# A nanobody against an HxlR family regulator

The target is an HxlR family DNA-binding transcriptional regulator from Bacillota.

Target sequence: MAKKKSEFENPYEEKCSIVYAMSLIGAKWKIPVLWHLAHYEILHYNELKRHLKGVTNTVLTRCLRELEQDSIVLRKSDGSVPPSVTYELTDLGKELIPALNGLYKWGDDHKTNASKI

Starting nanobody, numbered sequentially along its chain: EVQLVESGGGVVQPGGSLRLSCAASGFTFSTGIMSWVRQAPGKGPEWVSYIFPRSGFTRYADSVKGRFTISRDNSKNTLYLQMNSLRPEDTALYYCAKPKGGFLWSPSDLSSQGTLVTVSS

Here is the predicted structure of the unmutated complex.
Amino acid sequence: MAKKKSEFENPYEEKCSIVYAMSLIGAKWKIPVLWHLAHYEILHYNELKRHLKGVTNTVLTRCLRELEQDSIVLRKSDGSVPPSVTYELTDLGKELIPALNGLYKWGDDHKTNASKI
Amino acid sequence: EVQLVESGGGVVQPGGSLRLSCAASGFTFSTGIMSWVRQAPGKGPEWVSYIFPRSGFTRYADSVKGRFTISRDNSKNTLYLQMNSLRPEDTALYYCAKPKGGFLWSPSDLSSQGTLVTVSS
Repeated sequence: MAKKKSEFENPYEEKCSIVYAMSLIGAKWKIPVLWHLAHYEILHYNELKRHLKGVTNTVLTRCLRELEQDSIVLRKSDGSVPPSVTYELTDLGKELIPALNGLYKWGDDHKTNASKI
Repeated sequence: EVQLVESGGGVVQPGGSLRLSCAASGFTFSTGIMSWVRQAPGKGPEWVSYIFPRSGFTRYADSVKGRFTISRDNSKNTLYLQMNSLRPEDTALYYCAKPKGGFLWSPSDLSSQGTLVTVSS
């Protein structure tokens, strides 16, 4: 099949790697969740919520479900009554950490430079 | 107060080995990622490796993968870096880091003296 005649391909007309990555972690609370699970490794739901000031139960539950569905977060139940549930990063989730630190550094550098103006 | 004291650096020939240690105090060492970061003369800091506290999951920068091994002993509050097959480009001041603001490290995490590794013939 011949390509379109345009000299420029729009990467957002095709699934590109950065669009894929942002589809997994781009919602407001996902990166904060990932940071706390990287820092503490394993957290109960209420511990995680306590760290995430301003998040509602509905939003956090959805955030965790989506991260679990995408295989970034692992949810474990210990079988107790009432159930004790914890969250941690999967190996796939841990592989995101160097990339997230790159974003952190870019943001830290540029917020400091903006204040100089 | 978080305190990190690196040791084990020295002068070694190319192909040699060193083991770095990082003694930690003033925080709960058994939680959180720990990292090694290095800074070569005249360059900015470069992340080397990290390790998770419970699982022991590790990752390495491509430049050191297969040659360096990070480990930790939570009972001794000590982080280690075993460096094998050392090269002249591994010459740097090595820091351990407990990230506070970043995922792996931030400039404020590099407040210790570090330990100097020099690889030269």

All structures and binding outcomes here are computed predictions, not measurements.

## Loops facing the target's W35 and H39

What does the swap G102L do to the binder?

Predicted binding is far weaker. The binder's G102 makes a backbone hydrogen bond to target W35, and with leucine there the mutant has no reliable modelled placement. A side chain may hinder the loop's close approach to W35. The starting design stays.

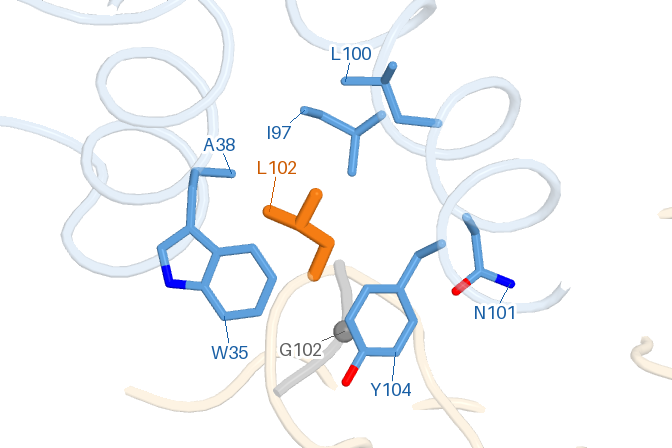
G102L near target W35, N101 and Y104, with the old side chain gray, the new one orange and target residues blue. Dashes in these pictures mark polar contacts in a single prediction; the text goes by what most predictions agree on, which may be fewer bonds.

How do I33L and F57T fare together?

The mutant is superior by the score and becomes the best design so far. Binder position 33 trades packing on target I97 for a backbone-to-backbone hydrogen bond with target H39. Binder F57 rests against target D91 and K94, whereas threonine only grazes K94. The binder also gains a salt bridge from R59 to target D91, while its Y50 leaves target P98. Neither swap can be credited alone.

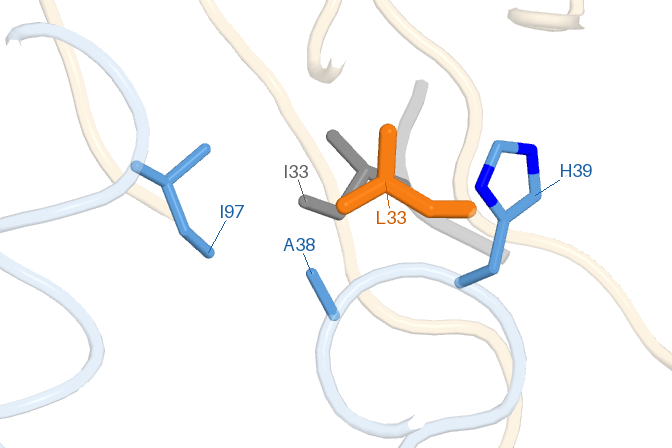
I33L beside target A38, H39 and I97.

What happens with G101L and G102V?

Predicted binding is much weaker, and both glycines stay. Binder G101 only brushes target W35 and Y104, while G102 hydrogen-bonds to W35. The mutant cannot be placed with confidence, perhaps because the loop relies on glycine's small size or flexibility at one or both positions.

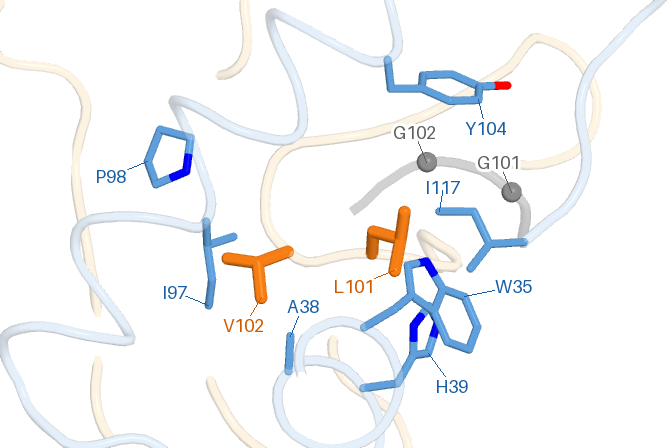
G101L and G102V laid onto the earlier pose, near target W35, H39 and Y104.

## Around the target's N101 and E41

What comes of pairing L33I with W105Y?

Predicted binding is stronger, and both swaps carry forward. The restored binder I33 keeps the backbone bond with target H39 and also packs against it. At binder position 105, tryptophan leans on target K105, while the smaller tyrosine lies against target N101 and makes a backbone hydrogen bond to it. Either change could account for the gain.

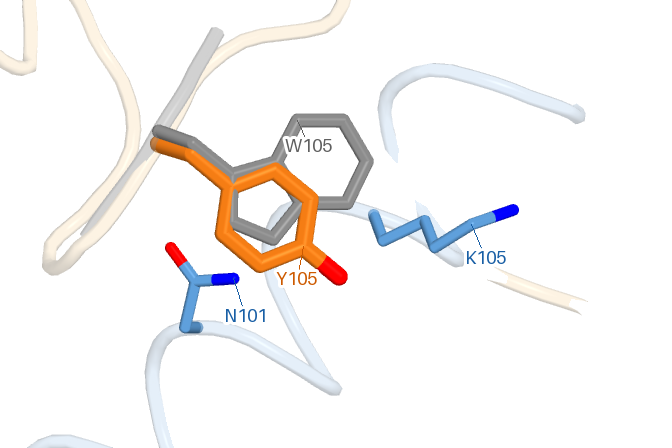
W105Y beside target N101 and K105.

How does the binder respond to S55H with G102S?

This mutant is far inferior by the score and is set aside. Binder S55 hydrogen-bonds to target E41 through both backbone and side chain, and binder G102 bonds to target W35. With both swapped, no dependable complex emerges. Histidine may be too bulky near E41, or serine may restrict the glycine loop.

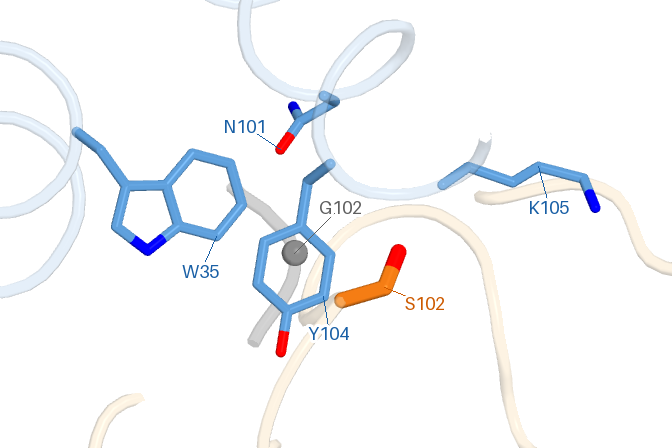
G102S near target W35, N101, Y104 and K105.

What is the effect of P53L?

It makes predicted binding stronger and joins the best design so far. The binder's proline packs against target E41, whereas leucine makes a backbone hydrogen bond to it. Replacing proline frees a backbone NH and loosens the chain, which plausibly suits this acidic partner.

Binder G32 also gains a backbone bond to E41, and binder I33 and Y50 regain packing on target I97 and P98, respectively. The binder gives up I33's bond with target H39, along with the packing of P45 on target K105 and of R59 on target K94.

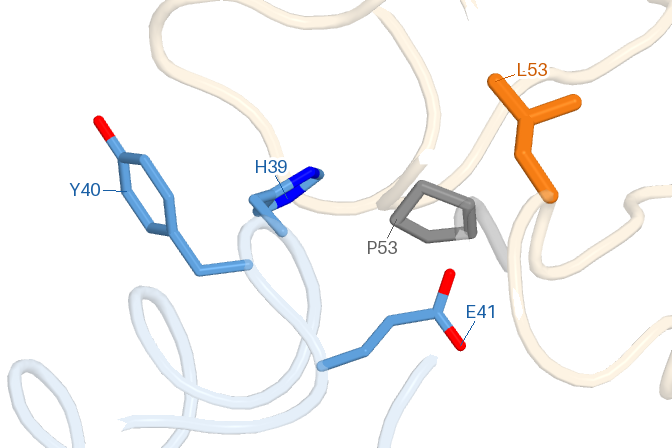
P53L beside target H39, Y40 and E41.

## The binder's CDR3 against the target's helices

Does F103Q change the prediction?

Yes, predicted binding is far weaker, so phenylalanine stays. Binder F103 nestles among target I31, W35, I97, L100 and N101. Glutamine instead touches target W35 and Y104, hydrogen-bonding to the latter. The binder also loses G102's bond to W35 and the packing of I33 on target I97 and Y105 on target K105. A polar amide is probably a poor substitute for a ring in this largely hydrophobic site.

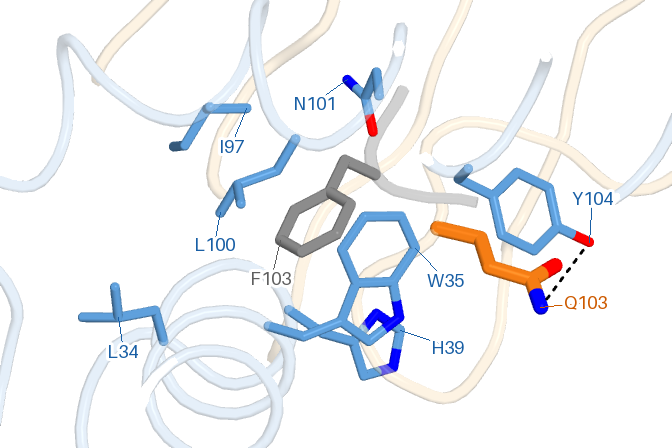
F103Q among target W35, I97, L100, N101 and Y104.

What about L104H, one position along?

By the score it is far inferior, and it is dropped. Binder L104 covers target I97, P98 and N101, with a backbone hydrogen bond to N101. The mutant has no trustworthy pose, suggesting that a flat, polar ring matches this patch less well than leucine.

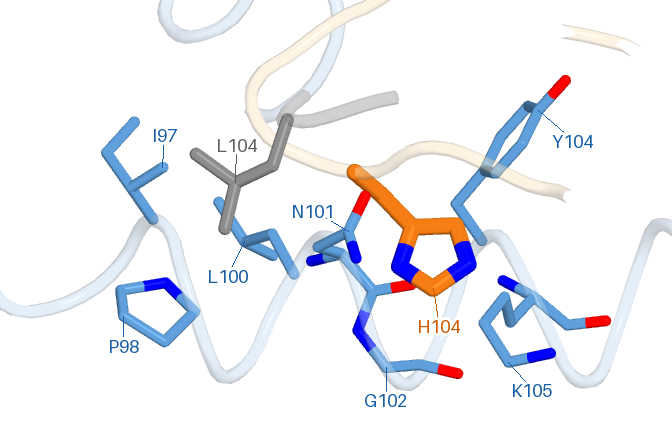
L104H laid onto the earlier pose, near target I97, P98 and N101.

How does G102L behave in the best design so far?

Predicted binding is weaker, and glycine is kept. This time the binder's leucine finds a place against target Y104, but glycine's backbone bonds to target W35 and H39 disappear, as does binder G101's bond to W35. The new packing and an added hydrogen bond from binder S55 to target K94 apparently do not repay those losses.

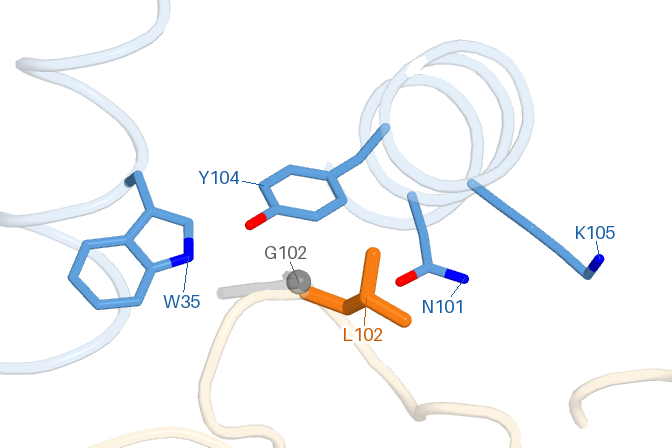
G102L near target W35, N101, Y104 and K105.

## The binder's CDR2 and its neighbours

Where do F52Y and L104S lead?

The mutant is far inferior by the score, and neither swap is kept. Binder F52 sits against target A38, E41 and K94, and binder L104 against target I97, P98 and N101. The mutant's placement is uncertain. Tyrosine's hydroxyl may crowd the first site, or serine may leave the second underfilled.

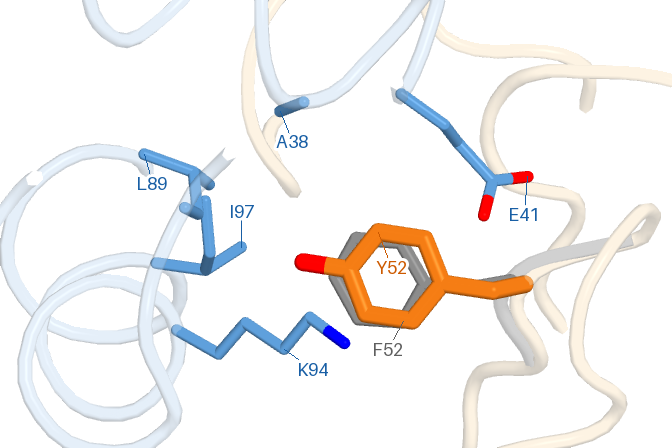
F52Y laid onto the earlier pose, among target A38, E41, L89, K94 and I97.

What if Y50N accompanies Y105F?

Much weaker binding is predicted, so both tyrosines remain. Binder Y50 lies on target I97 and P98, and binder Y105 on target N101 and K105. No convincing complex is modelled for the mutant. Losing the ring at 50 is chemically more drastic than losing the hydroxyl at 105, but their effects cannot be separated.

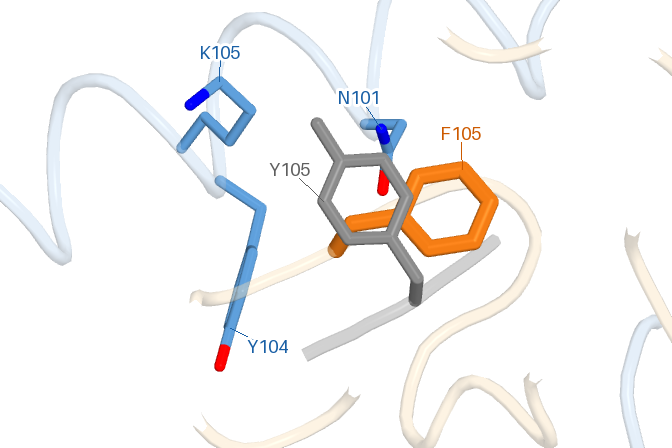
Y105F laid onto the earlier pose, beside target N101, Y104 and K105.

How does R54N compare?

It is far inferior by the score, and arginine stays. Binder R54 lies along target E41 and I42, with a backbone bond to E41, while the mutant has no well-defined pose. The shorter, neutral asparagine may lack both the reach for that packing and the charge to complement glutamate.

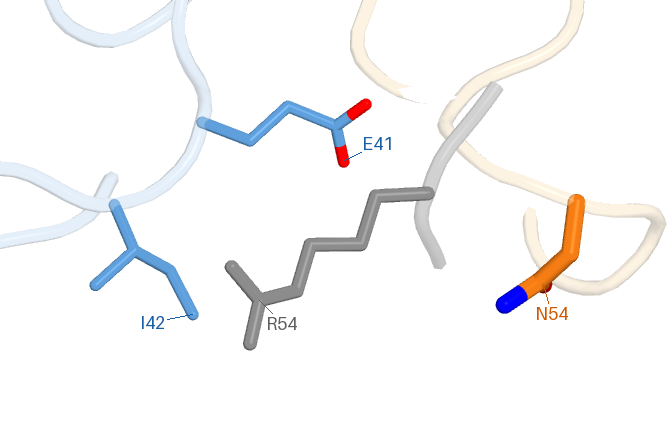
R54N laid onto the earlier pose, beside target E41 and I42.

What does T57F, a return to the starting residue, do?

Predicted binding is stronger, making this the best design so far. The binder's threonine hydrogen-bonds to target K94, whereas phenylalanine packs across target D91 and K94, probably helped by lysine's long hydrocarbon stem. Binder S55 now bonds to K94, binder F52 reaches target L89, and binder I33 gains a backbone bond with target A38. Binder G101 loses its bond to target W35.

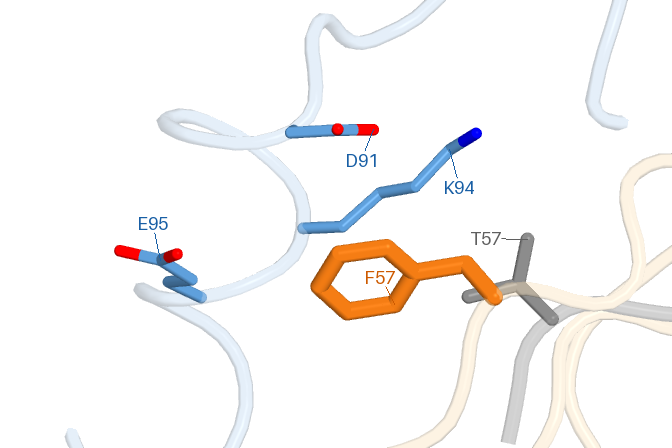
T57F beside target D91, K94 and E95.

And F57L at the same position?

The mutant is inferior by the score, so the ring is retained. Leucine still touches target K94 but not D91. Binder Y50 loses its bond to the K94 backbone and its packing on target I97, and binder I33 loses its bond with target A38. Binder G101 and P107 gain contacts with target W35 and D108, respectively, seemingly too little to compensate.

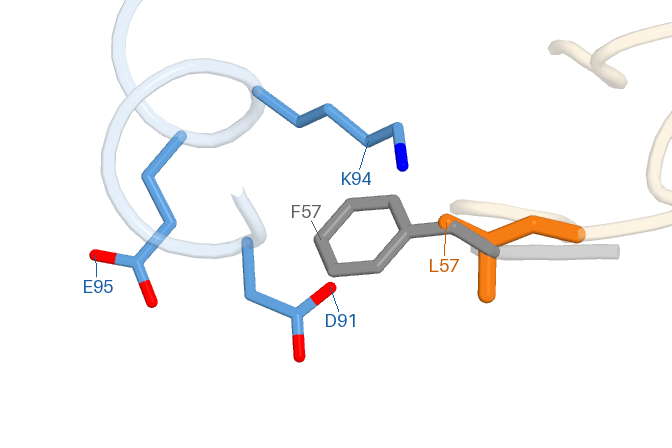
F57L beside target D91, K94 and E95.

What results from S55F with L104F?

Predicted binding is far weaker, and both swaps are discarded. Binder S55 hydrogen-bonds to target E41 and K94, and binder L104 fits against target I97, P98 and N101. The mutant cannot be reliably positioned, possibly because a ring is too large for one or both sites.

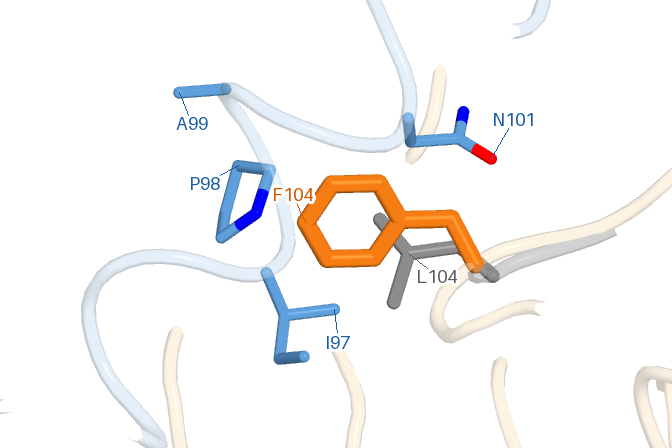
L104F laid onto the earlier pose, near target I97, P98 and N101.

How does the combination of S30T and S55W fare?

It is far inferior by the score, and both serines stay. Binder S30 only skims target E41, while binder S55 bonds to target E41 and K94. The mutant's pose is unresolved. Crowding by tryptophan seems the likelier cause, though neither swap is tested alone.

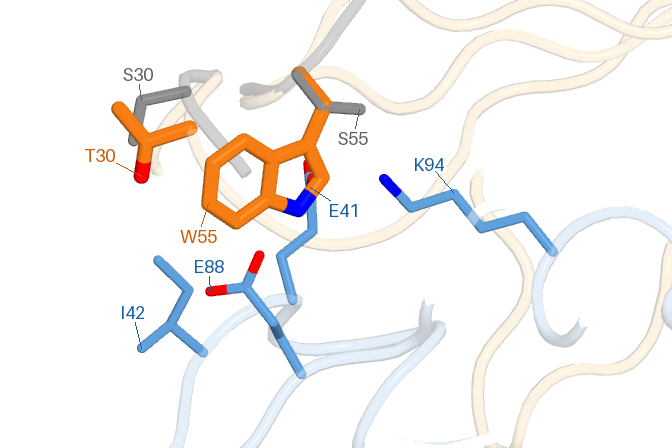
S30T and S55W laid onto the earlier pose, near target E41, I42 and K94.

## The whole interface

The best design overall is the one reached with T57F. It differs from the start by P53L and W105Y, and its predicted binding is far stronger, with a confidently modelled interface.

Final sequence: EVQLVESGGGVVQPGGSLRLSCAASGFTFSTGIMSWVRQAPGKGPEWVSYIFLRSGFTRYADSVKGRFTISRDNSKNTLYLQMNSLRPEDTALYYCAKPKGGFLYSPSDLSSQGTLVTVSS

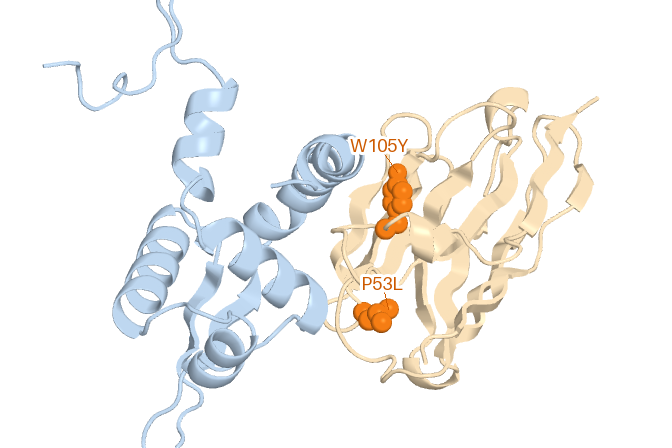
The final complex, with the target pale blue, the binder pale orange and side chains that differ from the start as orange spheres.

The predictions favor a binder that covers the target's hydrophobic helix surfaces with F103 and L104, while glycine at 102 brings the backbone to target W35. Near target E41, they favor backbone hydrogen bonds, with leucine over proline at binder position 53 and a long, positive arginine at 54. At binder position 57, phenylalanine suits target D91 and K94 better than threonine or leucine. Keeping the binder's I33, aromatic Y50, F52 and Y105, and small S55 and G101 is also consistent with the predictions, though these positions change only in paired swaps.

The predictions argue against polar replacements at binder positions 103 and 104, added bulk at 102, asparagine at 54 and, less certainly, large rings at 55.